Reading a minibinder interface on a PanZ family protein

The binder covers a patch of the target made of loops, strands and part of a helix, where hydrophobic side chains lie among polar and positively charged ones. The target is an acetyl-CoA sensor PanZ family protein from Oceanospirillales, possibly just one domain of it, and the binder is a helical design of 65 residues. All structures and binding effects here are inferred by computation, not observed in experiments.

Target sequence: MPVIVEHIHNPTADDQNDLTKTYNDAPDWLKTAEQAGQWMTDILSSSETALYAGRFNDRLIAAAVVQKSESNWHLVWLNVRSVTRDRCVGRRIISELQRMANEHDCSLSAEKPADQQVVEKFPSYLKELMAY

Starting binder: DLFFRLQFLATGDPEETLKSLLDLYEEYERKYNKGEATEEEVQMIMDAIDIWMDKYDKKEEEKKQ

A model of the two together, with the target as the first chain:
């Protein structure tokens, strides 16, 4: 399923609504903020974090959060709307993040959840980024 | 005819309808890449997906109340 991966700087009202749905649709271990609005505000106000989203037909259907350092992009959050899961959206986002990180001479890694049973359920393309 | 396929699919539960529309989209994307479907046909499916995303979201919001 083709998505356009975008760096989100100033989301429109419609995009904020889509990001809210993406946050609320996430598994509980990703929903650590009090609410979607706080999650969004914390990310967009930090100079060290970047919000990326997957756009399909003008809708945002996925979001990813990256902590950027001088040499590394560290993926700390990724969710795809449940109704569009299993259609390679997550893989597309990771592929584009890797391409963009390479353009900045940065590696790409992913945050490993503390619960190993959660890690075991991830697709292989995401587990590969969690290697230390 | 794509128009009648879209009308037939649009008769049920929003989640099931969306999954069917996404399957149909992937079918027509493959056809388009082979020159066997038009941009207009692909756009018709995308417009239907957009409508049913709204219906799905409204139904999910109603479940939380």

Each mutant is made from, and compared with, the template, meaning the best design up to that point. Replacements are always in the binder, whose second and third helices face the target.

1. L18Q + E29V changes two residues in helix 2, where L18 rests against target V83 and E29 against target P2. Predicted affinity falls, and the starting design stays as the template. The mutant cannot be placed reliably on the target, so its contacts are unknown. A polar glutamine may be a poor partner for valine, but either replacement could be responsible.

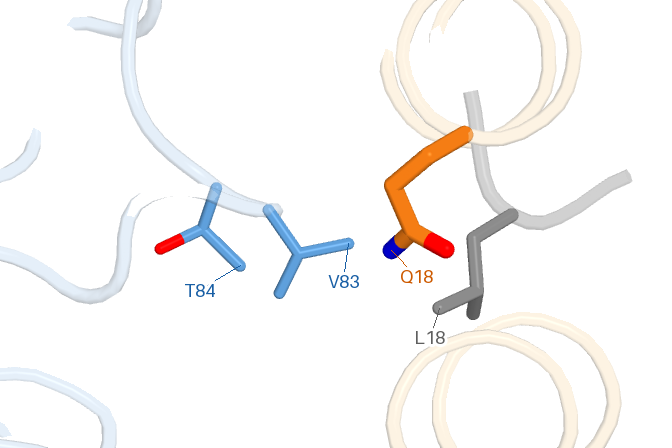
L18Q beside target V83 and T84, with the old side chain in gray, the new one in orange and target residues in blue. Each close-up shows one of several predicted models, with close polar atoms joined by dashes; the text goes by what most predictions agree on, which may be fewer bonds.

2. D50N removes a charge from helix 3, where the aspartate makes a salt bridge and a backbone hydrogen bond with target R59. The mutant is a far better predicted binder and becomes the template. N50 lies against target N57 and hydrogen-bonds to its backbone. Binder D47 also gains a hydrogen bond to target N57, while binder M53 trades target V83 for I61. An amide can donate hydrogen bonds as well as accept them, which a carboxylate cannot, and this probably suits the target loop better than the lost charge pair did.

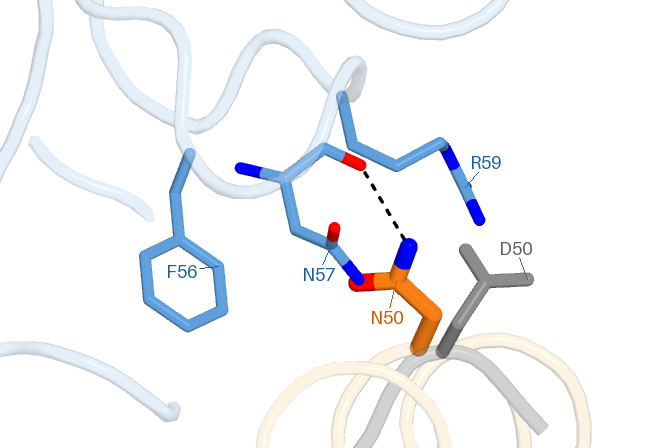
D50N with target F56, N57 and R59.

3. M53L alters the methionine lying across target R59 and I61. The predicted effect is negative, so M53 stays. Leucine keeps R59 but misses I61, and the backbone-mediated hydrogen bonds from binder M46 and N50 to target N57 disappear. New links from binder N50 to target D58 and from binder D57 to target R59 apparently do not compensate. The shorter, branched side chain probably fits this strand surface less well than flexible methionine.

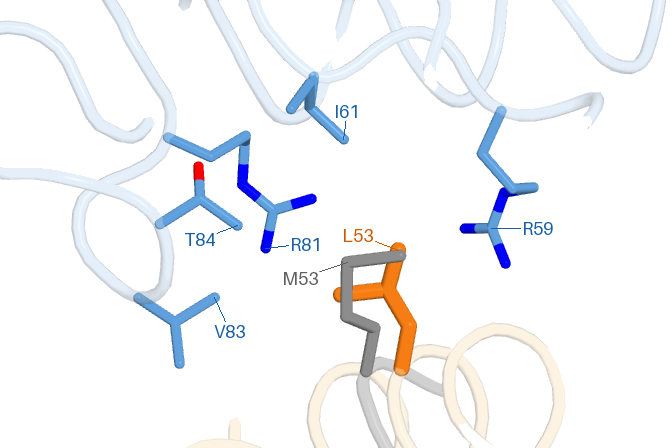
M53L with target R59, I61, R81, V83 and T84.

4. E41D + M53L combines the same leucine with a replacement at E41, which has no lasting contact with the target. This is again a poorer predicted binder, and it is set aside. D41 stays clear of the target, L53 misses target I61, and binder D57 pairs with target R59. The hydrogen bonds to target N57 survive this time, which points to the lost I61 contact as the cost shared by both leucine mutants.

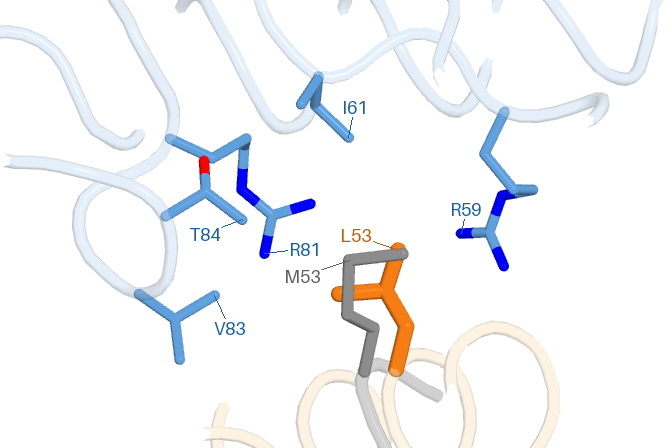
M53L with target R59, I61, R81, V83 and T84 around it.

5. L22F + D47R replaces a leucine nestled among target M1, T84 and R87 and an aspartate hydrogen-bonded to target N57. The pair is predicted to destabilize the complex and is not kept. F22 reaches further, adding target F56 and V83, but R47 finds no steady partner. Binder Q43 loses its hydrogen bond to target N57, and binder M53 leaves target R59 and I61. The larger ring may push helix 3 out of place, or the arginine may upset the polar contacts. This mutant cannot separate the two.

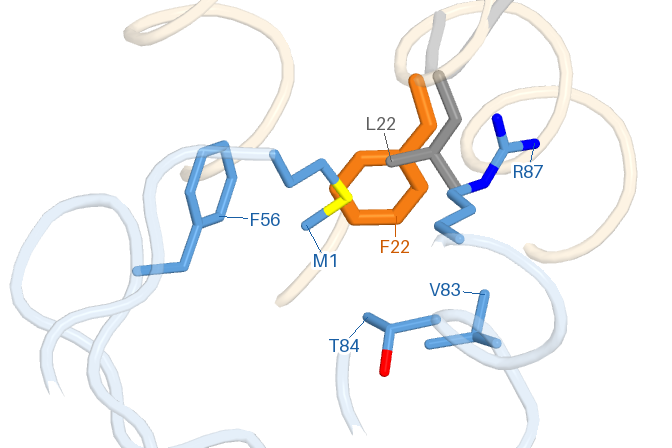
L22F among target M1, F56, V83, T84 and R87.

6. In M46E + Y56R, the old methionine touches target F56 and N57, with a backbone hydrogen bond to the latter, and the old tyrosine touches target V83. Predicted affinity is about the same, and the template stands. E46 preserves the methionine's contacts. R56 still meets V83 and gains a hydrogen bond to target S82, but brings its positive charge close to target R81. Both positions may be tolerant, or gains and losses may cancel.

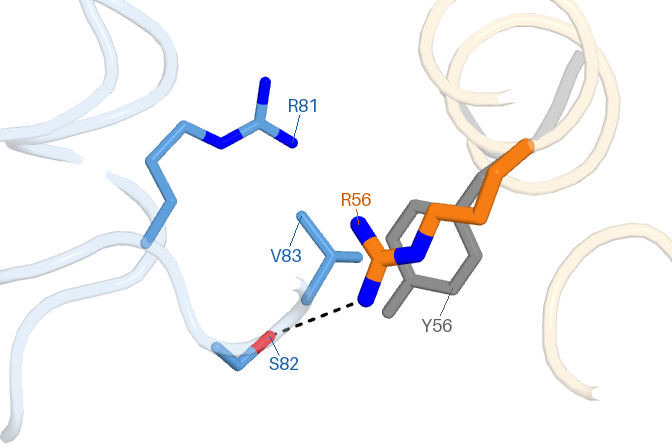
Y56R beside target R81, S82 and V83.

7. N50F + D54E changes the asparagine bonded to the backbone of target N57 and the aspartate paired with target R59. Predicted affinity falls, and neither replacement is retained. F50 spreads over target F56, N57, R59 and I61, and E54 bridges to target K21 as well as R59. However, the ring cannot make the asparagine's hydrogen bond. Binder M46 and D47 also lose theirs to target N57, and binder I49 leaves target F56. The broader contact probably fails to repay these losses, though E54 may share the blame.

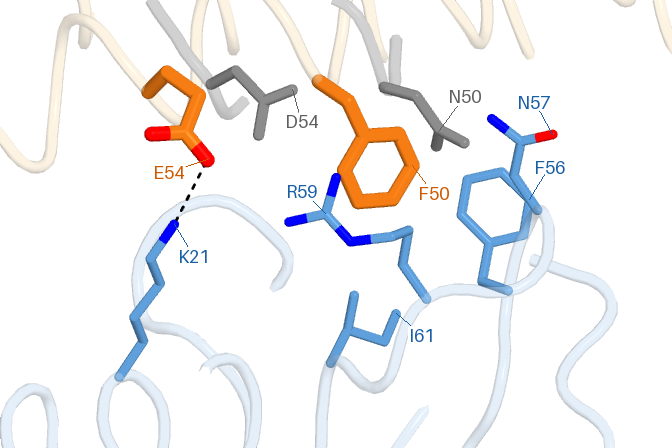
N50F and D54E with target K21, F56, N57, R59 and I61.

8. M46W + M53Y puts aromatic rings in place of two methionines, one against target F56 and N57, the other against target R59 and I61. The predicted effect is strongly negative, and both methionines stay. Each ring keeps those neighbors, with W46 adding target P2 and Y53 a hydrogen bond to target R81. Meanwhile, binder Q43 and D47 lose their hydrogen bonds to target N57, and binder L22 loses target T84. The combined bulk plausibly shifts how both helices sit.

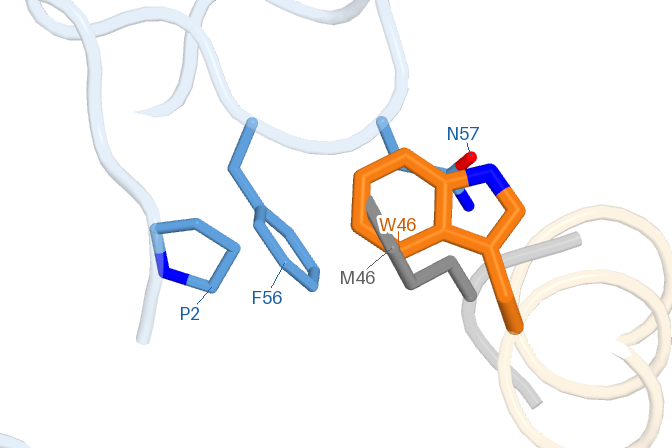
M46W with target P2, F56 and N57.

9. L2A trims a helix 1 leucine that does not engage the target. The predicted effect is neutral, and the template is unchanged. Alanine makes no contact either, as expected this far from the interface.

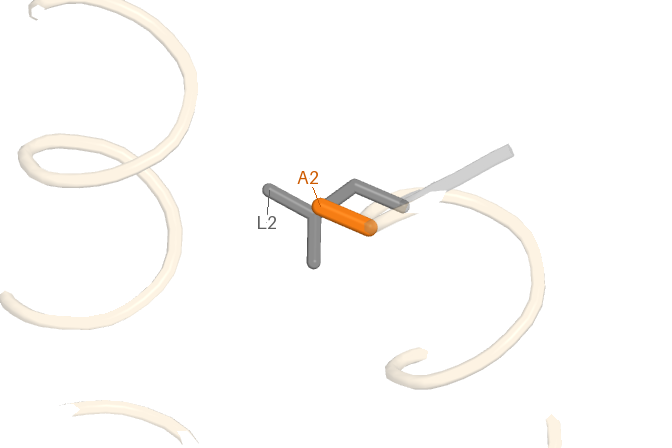
L2A, with no target residue near enough to draw.

10. L22N + I49T makes two hydrophobic residues polar: L22, against target M1, T84 and R87, and I49, against target F56. The result is a poorer predicted binder and is dropped. T49 still touches F56, but N22 retains only R87, and binder D23 and E26 lose their salt bridges to that arginine. Leucine may help seat helix 2 so that these charges meet, although a cost from T49 cannot be excluded.

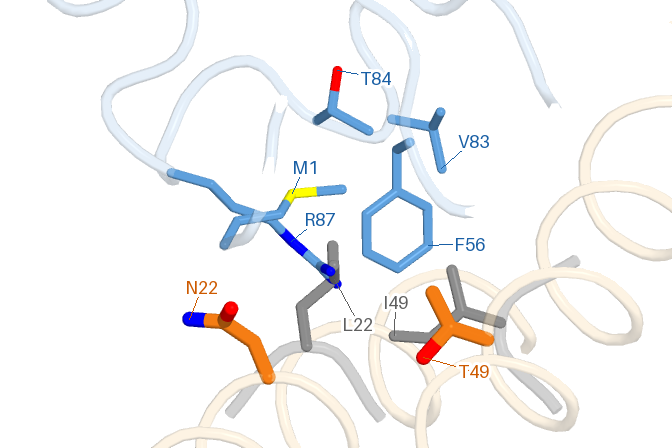
L22N and I49T with target M1, F56, V83, T84 and R87.

11. L9A shortens another helix 1 leucine with no regular target partner. Predicted affinity holds roughly level, so the template carries on. A9 is also away from the target, and the interface seems indifferent to the smaller side chain.

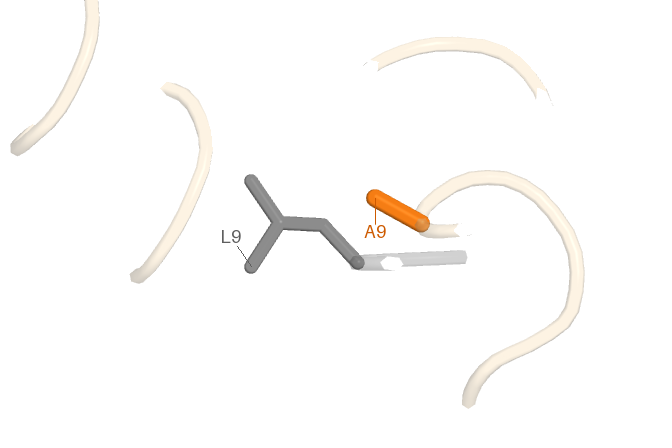
L9A, with no target residue within drawing range.

12. L6F enlarges a helix 1 residue that lies outside the interface. The mutant is a comparable predicted binder and is not adopted. The ring does not reach the target, which probably explains the lack of change.

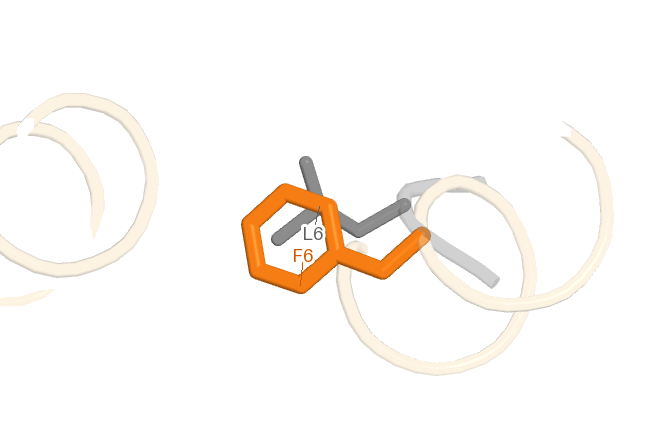
L6F, shown without target residues because none is close.

13. E29A removes a glutamate that only grazes target P2 in this template. Predicted affinity hardly moves, and E29 stays. Alanine loses the contact, so it appears dispensable. This makes L18Q the likelier culprit in mutant 1, though that mutant has valine at position 29 and a different template.

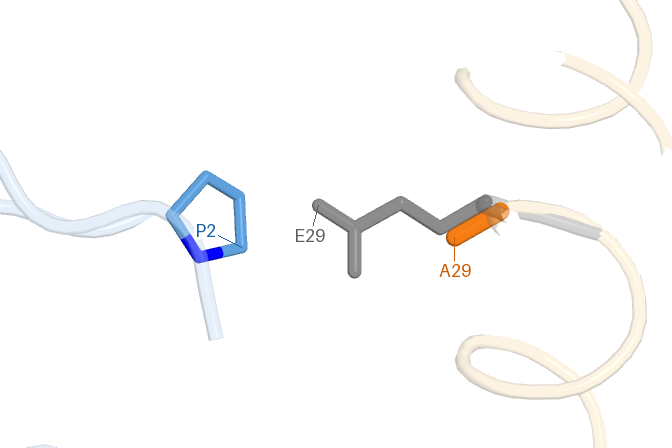
E29A near target P2.

14. Y25F + V42L removes the hydroxyl from a tyrosine touching target P2 and F56, and enlarges a valine with no sustained target contact. The pair is predicted to stabilize the complex, and this mutant becomes the template. F25 keeps only P2, L42 stays off the target, and binder D57 gains a salt bridge to target R59. That bridge also appears in poorer predicted binders, so the contacts do not explain the gain. Better packing within the binder is possible, but neither replacement can be credited alone.

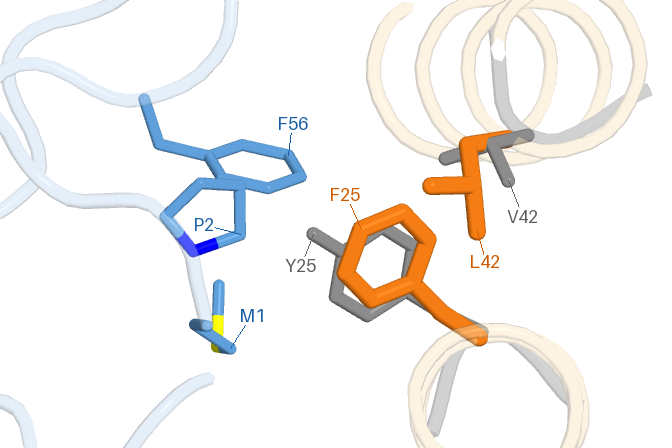
Y25F and V42L with target M1, P2 and F56.

15. F25Y + N50D restores two starting residues, replacing the phenylalanine on target P2 and the asparagine bonded to target N57. Predicted affinity falls sharply, and the template is kept. Y25 still touches P2. D50 returns to its salt bridge and backbone hydrogen bond with target R59, while binder Q43 and D47 lose their hydrogen bonds to target N57. Since mutant 2 isolates the reverse replacement at position 50, N50D probably accounts for much of the drop.

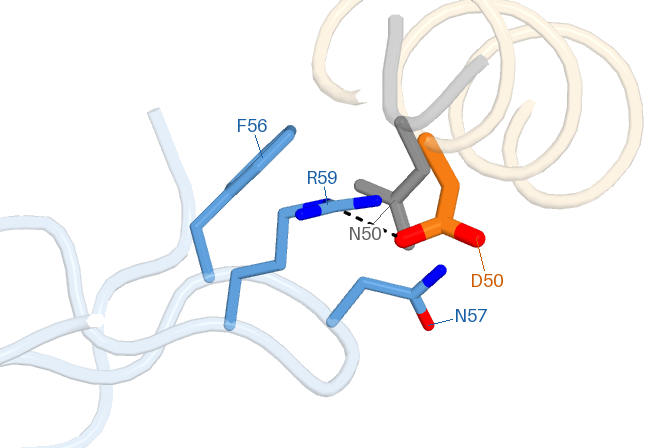
N50D with target F56, N57 and R59.

16. K19Y replaces a helix 2 lysine that just brushes target R87. The predicted effect is negligible, and K19 remains. Tyrosine leans on target V83 and makes a backbone hydrogen bond with R87, while binder D57 loses its bridge to target R59. These changes may offset each other, or may simply matter little.

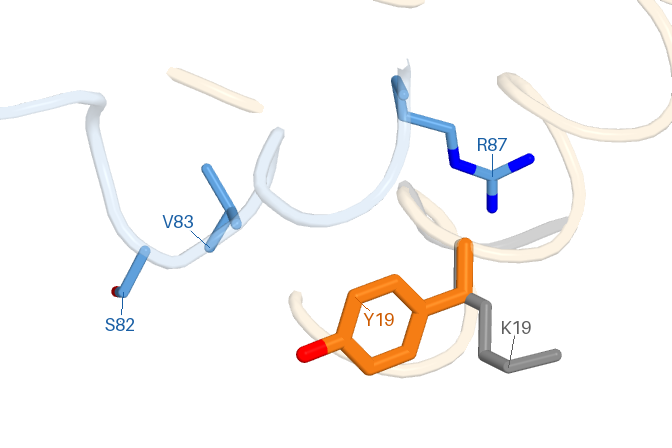
K19Y beside target S82, V83 and R87.

17. D57F replaces the aspartate that lies against target K21 and forms salt bridges with target K21, R59 and R81. The mutant is a far poorer predicted binder and is discarded. No dependable bound arrangement emerges, so new contacts cannot be described. The likely reason is that a bulky, uncharged ring cannot complement this cluster of positive charges.

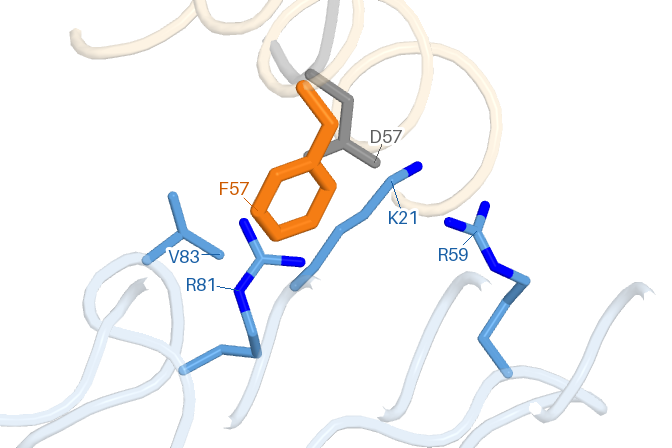
D57F laid onto the template's pose, with target K21, R59, R81 and V83.

The best design overall is mutant 14, which carries D50N + Y25F + V42L. It is a far better predicted binder than the starting design, and its interface is modelled with confidence.

Final binder: DLFFRLQFLATGDPEETLKSLLDLFEEYERKYNKGEATEEELQMIMDAINIWMDKYDKKEEEKKQ

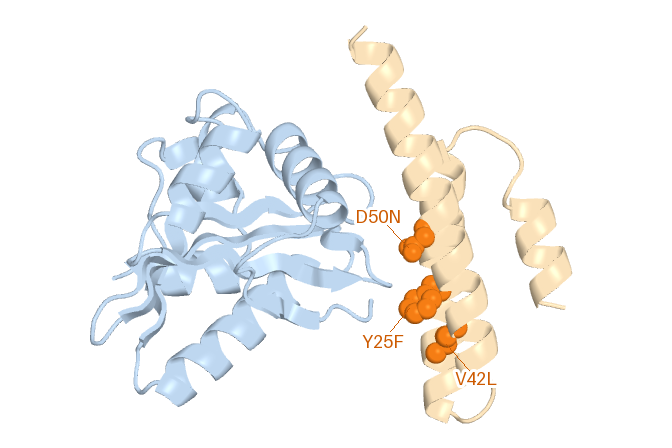
The final complex, with the target in pale blue, the binder in pale orange and side chains that differ from the start as orange spheres.

For this target, the predictions favor polar partners around target N57, above all asparagine at binder position 50, supported by Q43, D47 and the backbone hydrogen bond involving M46. They also favor acids facing the target's basic residues: binder D57 at K21, R59 and R81, D54 at R59, and D23 and E26 at R87. Among these acids, only D57 is tested on its own.

For the hydrophobic contacts, the predictions favor flexible methionine at binder position 53, reaching target I61. Evidence from paired replacements also supports binder L18 on target V83, L22 among target M1, T84 and R87, I49 on target F56, and F25 on target P2 together with L42. Binder positions 2, 6, 9, 19 and 29 accept the single replacements tried with little predicted change. The predictions argue against aspartate at 50, leucine at 53, phenylalanine at 57, and combinations that make the hydrophobic contacts polar or add bulk at the expense of the hydrogen bonds to target N57.